Exploring a minibinder for a DUF4258 domain-containing protein

The target is a DUF4258 domain-containing protein from uncultured Sulfurovum sp.

Target sequence: MTFIYREHAIQRMFERDIYETDVEETIKNGIIIENYFDDKPYPSFLALSVGKKPLHVVFAKNDEDNEIIVITAYYPDKKKWSEDYKTRIRK

Starting binder sequence: QTLVERVDSMNLDEMLRLGKILLPKMVKVLRASPPSAPEGPQGVVEDDPPVPFDEKIFKKNFRKMMRRVAKNPKAMKKFLKFAINFLQ

Predicted structure:
Amino acid sequence: MTFIYREHAIQRMFERDIYETDVEETIKNGIIIENYFDDKPYPSFLALSVGKKPLHVVFAKNDEDNEIIVITAYYPDKKKWSEDYKTRIRK
Amino acid sequence: QTLVERVDSMNLDEMLRLGKILLPKMVKVLRASPPSAPEGPQGVVEDDPPVPFDEKIFKKNFRKMMRRVAKNPKAMKKFLKFAINFLQ
């Protein structure tokens, strides 16, 4: 399994003080809370971290080459997400 | 032996010097590639709007990360390998 980071993701991680180890832990052991099966070139997913501080990670899976492409990461906003950070709050 | 592989044998002083070398190289790449939406159609709306690249903030956060991992050689090595892989 190979992690490939988009430039956008790297920039966001430094802007938000998000570590690559936390991103990879979230992808490996987190909870998939949304699926974007129609995304191209590969399907993508939104994962929620397990543990004290919630982290959201968007990644795509290239199953052909066994690659995970990290698209972005952020700490979810309490105003936009349910208390457990799994469900979007409509505005 | 690749630079990523060499990191595993570095001491703290070597790793700190490497971080100082990597930082301006990362800035150069990011300056040349202004922020844009993620590639491909993505259904995710980020909580915050995209921010234009700010070199000063990036440098500050990179140096902050270096200080955070300085007392943990395993974390420092992971961070340096992350930066090297970004530049490849």

All structures and outcomes described here are predictions from computer models, and none has been checked by experiment.

What happens with M26L, in the binder's second helix?

Prediction: The mutant underperforms the starting design in silico. Binder Met26 only grazes target Ile10 and Phe14, yet with leucine the model cannot place the binder reliably. Such light contact does not explain the result, and Met26 stays.

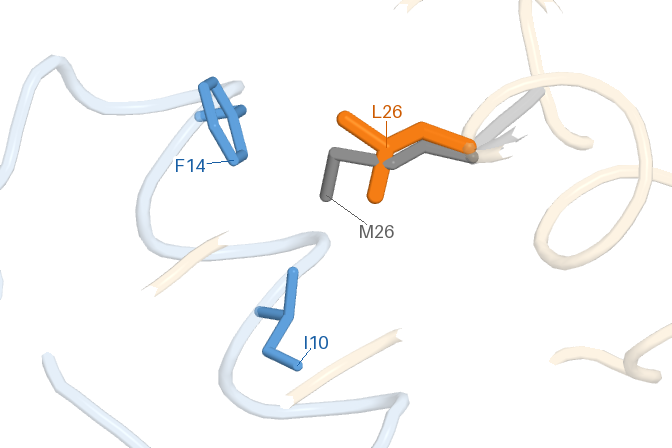
M26L overlaid on the earlier pose near target Ile10 and Phe14, with the old side chain gray, the new one orange and target residues blue. Only one of the repeated predictions is pictured each time, with dashes for its possible hydrogen bonds; the description keeps to bonds found in a majority of the models.

How does V45G, in the binder's long loop, compare with the starting design?

Prediction: It is expected to be harmless, but no improvement, so it is not kept. Binder Val45 just brushes target Tyr74 and Arg88, and glycine makes no lasting contact. Elsewhere, binder Ser36 and Ala37 gain backbone hydrogen bonds to target Arg12 and His8, while binder Glu46 loses its salt bridge to target Arg16. The loop seems able to trade one contact for another.

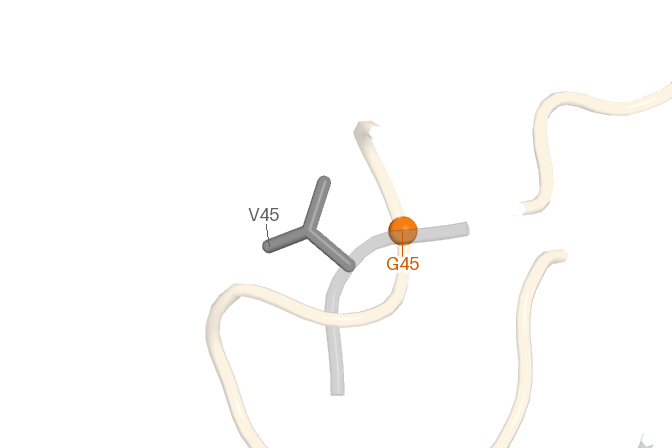
V45G, with no target residue close enough to draw.

What is the effect of F62Q, in the binder's third helix?

Prediction: This mutation is predicted to be very harmful. Binder Phe62 rests against target Phe14, as do binder Phe58, Phe79 and Phe82. With glutamine, no dependable binding arrangement emerges. A polar amide is probably a poor substitute for a ring in this hydrophobic cluster.

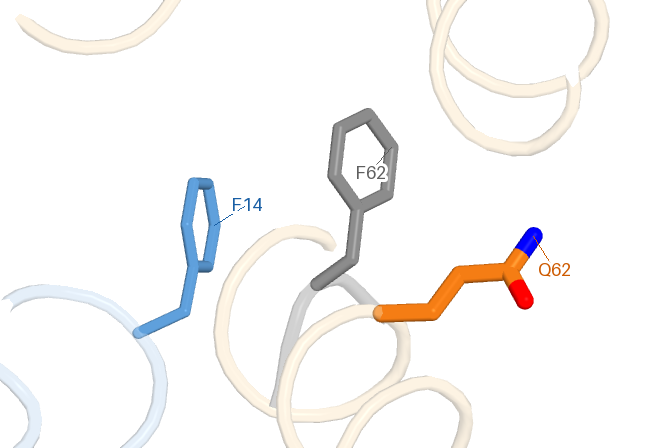
F62Q overlaid on the earlier pose, beside target Phe14.

One turn along the same helix, how does M65F fare?

Prediction: It underperforms the starting design in silico. Binder Met65 lies against Tyr19 in a target loop. Phenylalanine could in principle stack on that ring, but the model finds no convincing complex. A rigid ring may fit less easily here than a flexible chain.

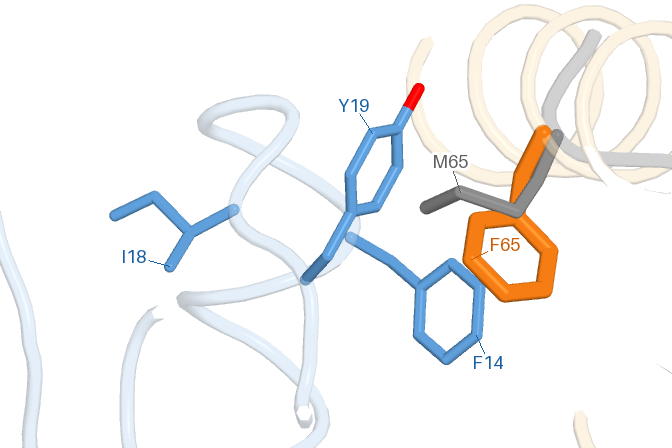
M65F with target Phe14, Ile18 and Tyr19.

What does F86L do in the binder's fourth helix?

Prediction: The change is predicted to be harmful. Binder Phe86 covers target Glu7 and Ile10, and with leucine the binder's placement becomes uncertain. Leucine is also hydrophobic, so the size or flat shape of the ring may be what counts.

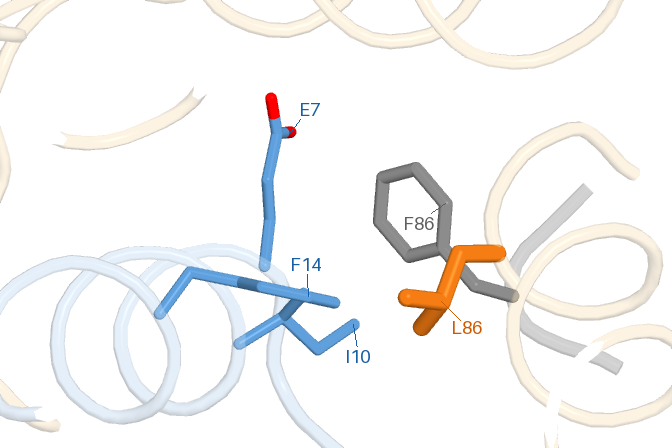
F86L with target Glu7, Ile10 and Phe14.

What follows from R68M, in the binder's third helix?

Prediction: In silico, the mutant underperforms the starting design. Binder Arg68 both leans on target Tyr19 and hydrogen-bonds to it. Methionine offers a long chain but no comparable polar tip, and the mutant has no well-defined position on the target. The hydrogen bond may be part of what holds this edge in place.

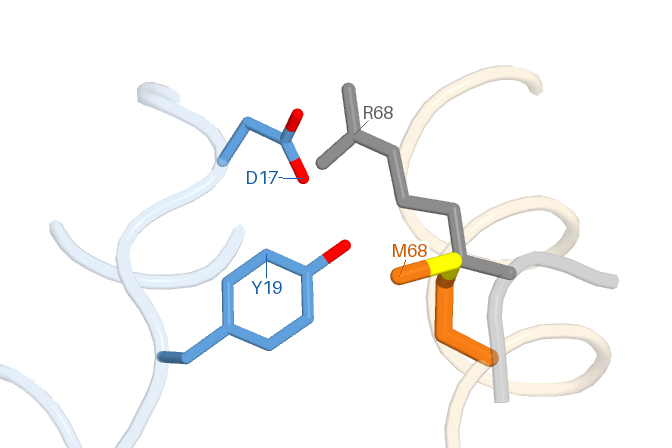
R68M with target Asp17 and Tyr19.

How does the binder respond to M65I?

Prediction: Isoleucine is expected to be harmful, so the starting design remains the best design so far. Where binder Met65 reaches target Tyr19, the mutant gives no trustworthy interface to inspect. Isoleucine is shorter and branches near the backbone, which may limit its reach and suit the helix less well.

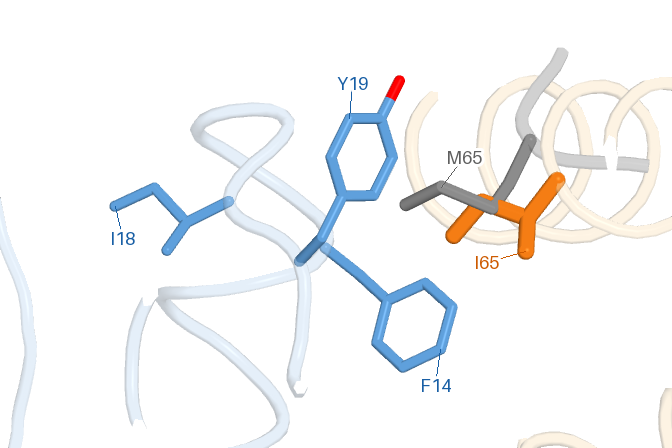
M65I with target Phe14, Ile18 and Tyr19.

And what about M65Q at the same position?

Prediction: This mutant outperforms the starting design in silico by a wide margin and becomes the best design so far. Binder Gln65 keeps methionine's contact with target Tyr19, adds one with Phe14, and hydrogen-bonds to target Asp17 and the backbone of Ile18. Glutamine is about as slender as methionine, but its amide can pair with polar groups in the target loop, which probably explains why it suits a site where phenylalanine and isoleucine do not. Binder Leu30 and Phe58 also gain contact with target Gln11, and binder Asp54 forms a backbone hydrogen bond to target Glu15.

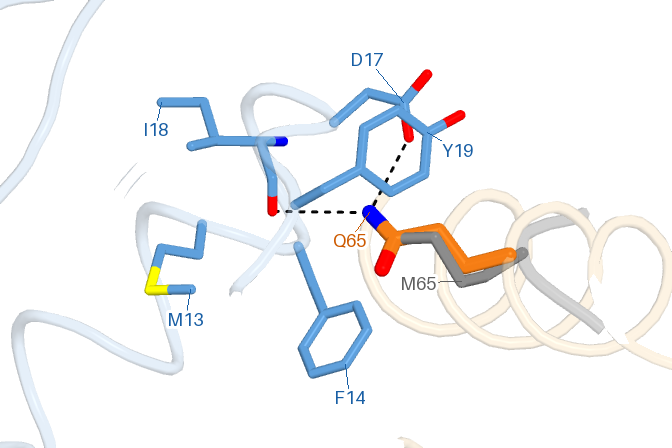
M65Q with target Met13, Phe14, Asp17, Ile18 and Tyr19.

With Gln65 carried forward, what does F86Y do?

Prediction: It underperforms the best design so far in silico. Binder Tyr86 sits on target Glu7 and Ile10 just as phenylalanine does, while the bond from binder Asp54 to target Glu15 disappears. The local contacts offer no clear cause, but neither leucine nor tyrosine matches phenylalanine here.

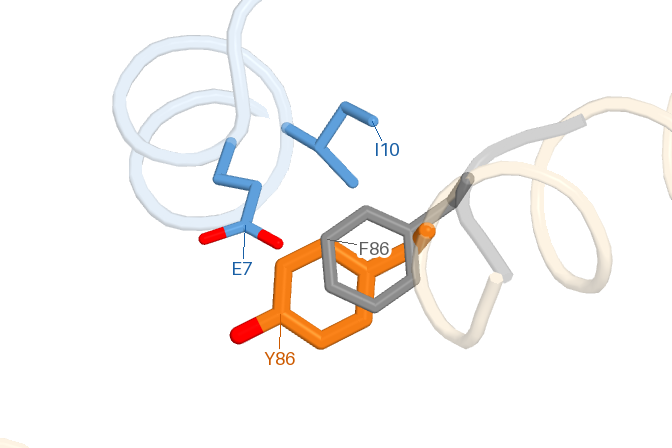
F86Y with target Glu7 and Ile10.

What comes of F53I, in the binder's long loop?

Prediction: The mutation is predicted to be very helpful, and this mutant, carrying M65Q and F53I, is now the best design so far. Both side chains rest on target Gln11, so the visible difference lies elsewhere. Binder Asp48 gains hydrogen bonds to target His8 and a salt bridge to Arg12, while binder Glu46 gives up its bonds to target Arg12, Arg16 and Thr72. The smaller isoleucine may let the loop settle with a different acidic residue facing this basic patch.

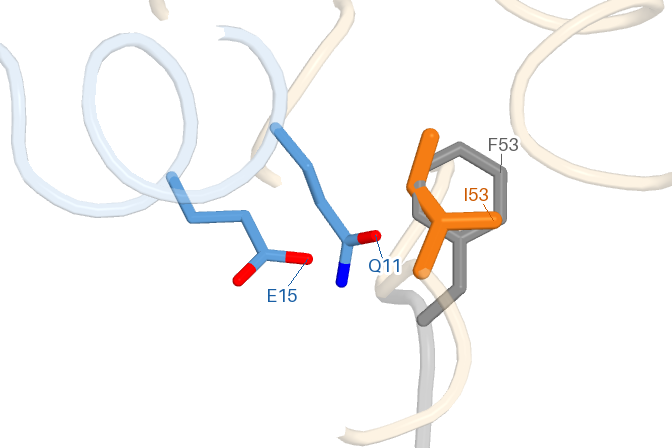
F53I with target Gln11 and Glu15.

On this background, how does F62Y compare?

Prediction: Tyrosine underperforms phenylalanine in silico. Binder residue 62 still touches target Phe14, but binder Asp48 loses its hydrogen bonds to target His8 and Thr72. Together with F62Q, this suggests that polar groups are unwelcome in the cluster, even on an aromatic ring.

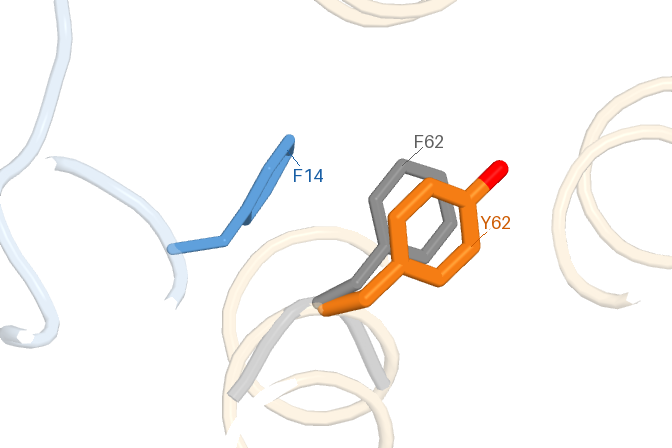
F62Y beside target Phe14.

What is the outcome of K78R, in the binder's fourth helix?

Prediction: Although the charge is unchanged, the swap is predicted to be very harmful. Binder Lys78 touches target Thr21 and forms a salt bridge with Glu24. Arginine keeps that bridge and adds one to target Glu20, but leaves Thr21, and the binder shifts. Binder Leu30, Asp47 and Asp48 lose contacts with target Glu7, Arg88 and His8, respectively. The extra salt bridge and a few new contacts elsewhere apparently do not make up for the displacement.

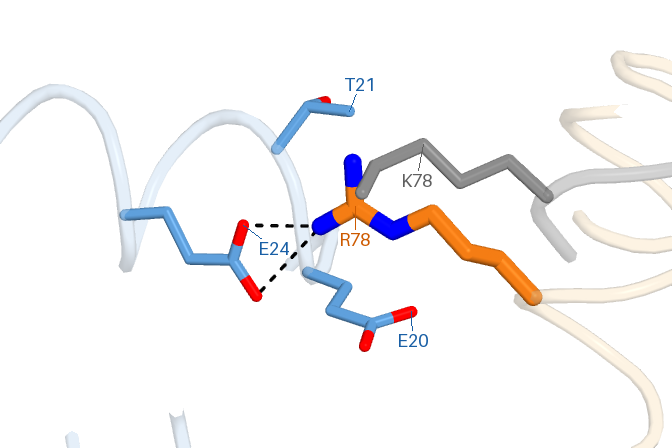
K78R with target Glu20, Thr21 and Glu24.

How does Q65Y fare in the binder's third helix?

Prediction: It underperforms the best design so far in silico, and heavily. Of the contacts made by binder Gln65, tyrosine keeps only the one with target Tyr19, losing Phe14 and the hydrogen bonds to Asp17 and Ile18. A polar group alone seems insufficient, and it probably has to sit at the distance that glutamine provides.

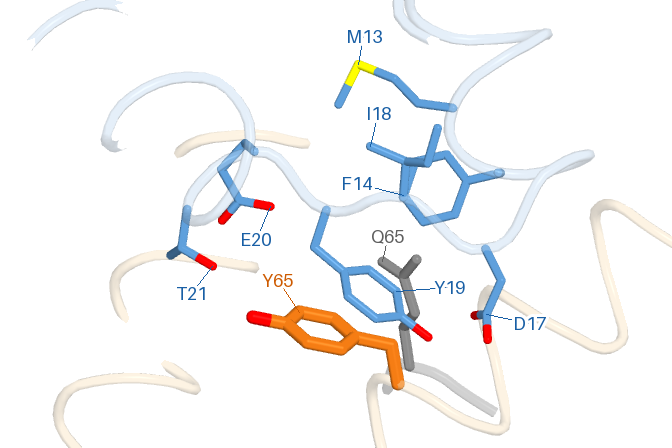
Q65Y with target Met13, Phe14 and Asp17 through Thr21.

What does F58E do, earlier in that helix?

Prediction: Severe harm is predicted. Binder Phe58 spans target Ile10, Gln11 and Phe14, and with glutamate the model settles on no reliable complex. The change removes a broad hydrophobic face and probably puts a charge where it is costly to bury, close to the acidic target Glu15.

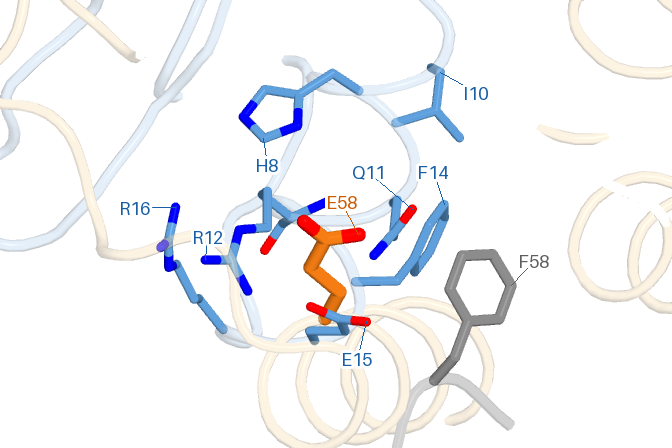
F58E overlaid on the earlier pose, with target His8, Ile10, Gln11, Arg12, Phe14, Glu15 and Arg16.

Back in the binder's long loop, what is the effect of V44G?

Prediction: It appears harmless in silico, though without a gain, and is not adopted. Binder Val44 touches target Val58, whereas glycine has no consistent partner. Binder Pro41 takes over that contact, and binder Glu46 replaces Asp48 in bonding to target His8. Again the loop seems to compensate, so losing Asp48's bonds to the target is not always costly.

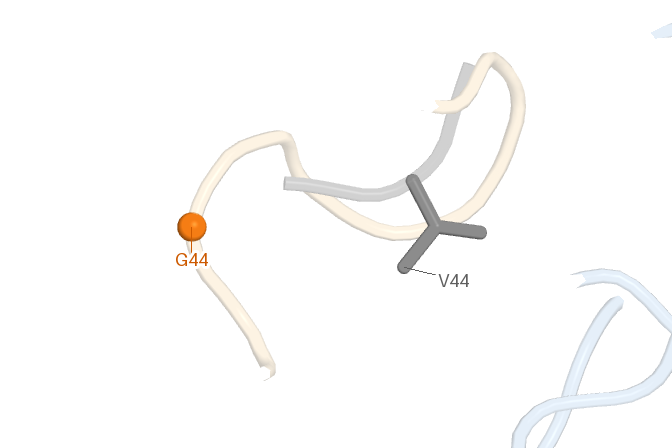
V44G with the old binder overlaid on the new pose, and no target residue close enough to draw.

How does D54E, just before the binder's third helix, turn out?

Prediction: This mutant underperforms the best design so far in silico. Binder Asp54 makes a backbone hydrogen bond to target Glu15, but glutamate keeps no stable contact, and binder Asp48 loses its backbone bond to target His8. The longer acid may bring its charge nearer to that of target Glu15.

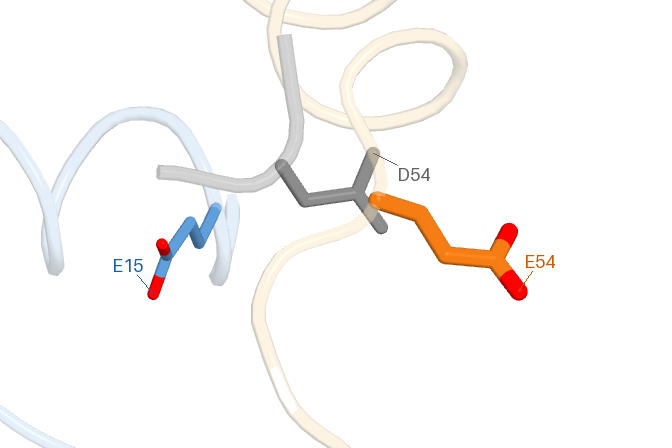
D54E beside target Glu15.

What happens with D54R at the same site?

Prediction: Reversing the charge is predicted to be harmless, with no clear benefit, so Asp54 stays. Binder Arg54 preserves the backbone bond to target Glu15 and also lies against that residue, while binder Arg68 stops packing against target Tyr19. Since opposite charges do about equally well, the backbone bond may matter more than the charge.

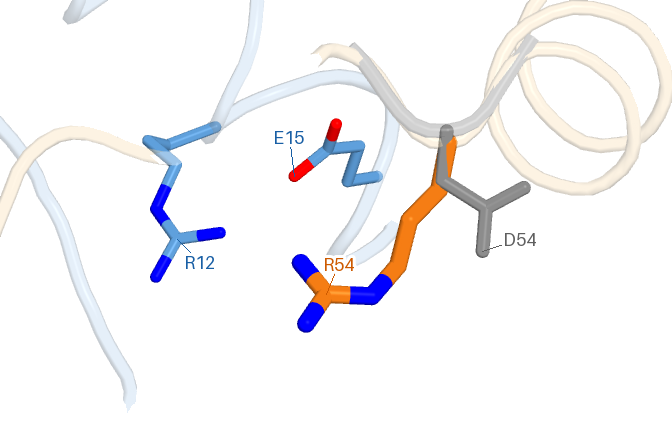
D54R with target Arg12 and Glu15.

And how does D54Y compare?

Prediction: In silico, it falls far short of the best design so far. Binder Tyr54 only skims target Glu15, and the backbone bond is gone. Binder Leu30 and Ser33 also lose hold of target Glu7, despite new contacts from binder Met26 and Phe86. The ring may disturb the local backbone; at this position, both replacements that lose the bond underperform.

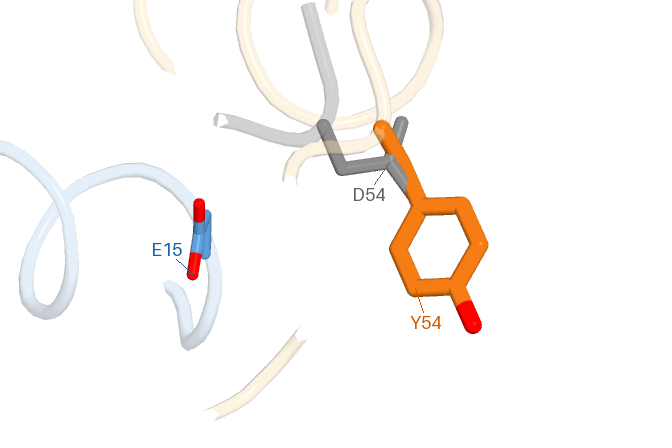
D54Y beside target Glu15.

The best design overall carries M65Q and F53I. It far outperforms the starting design in silico, and its interface is modelled with confidence.

Final binder sequence: QTLVERVDSMNLDEMLRLGKILLPKMVKVLRASPPSAPEGPQGVVEDDPPVPIDEKIFKKNFRKQMRRVAKNPKAMKKFLKFAINFLQ

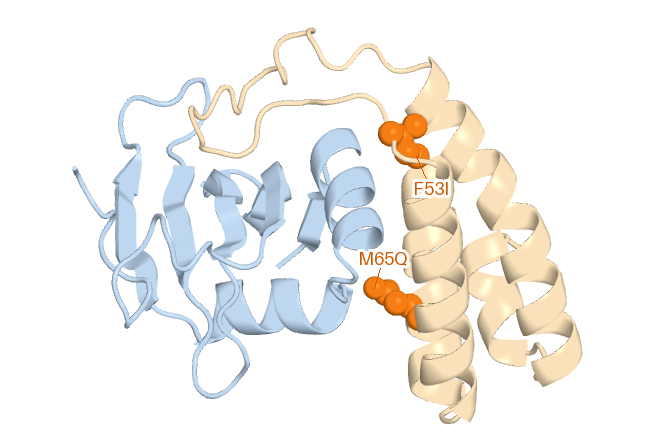
The final complex, with the target pale blue, the binder pale orange and the side chains that differ from the start as orange spheres.

What, then, does this target want from a binder? The predictions favor a hydrophobic cover over target Ile10 and Phe14, supplied by binder Phe58, Phe62, Phe79, Phe82 and Phe86. Every replacement tried at 58, 62 and 86 underperforms, while 79 and 82 are untested. Beside this patch, the target loop from Asp17 to Tyr19 is best met by slender side chains that both pack and hydrogen-bond, namely binder Gln65 and Arg68. Near target Thr21 and Glu24, lysine is preferred to arginine at binder position 78.

In the binder's long loop, the predictions favor isoleucine over phenylalanine at 53, against target Gln11, and a residue at 54 that preserves the backbone bond to target Glu15, as aspartate and arginine do. An acidic binder residue, Asp48 in the final design, faces target His8, Arg12 and Arg16, while binder positions 44 and 45 each tolerate glycine. The changes to avoid, on these predictions, are polar or charged groups in the phenylalanine cluster, rings or isoleucine at binder position 65, and glutamate or tyrosine at 54. Even mild-looking swaps such as M26L and K78R can be costly in the model, so a new contact is best judged by what happens to the whole interface.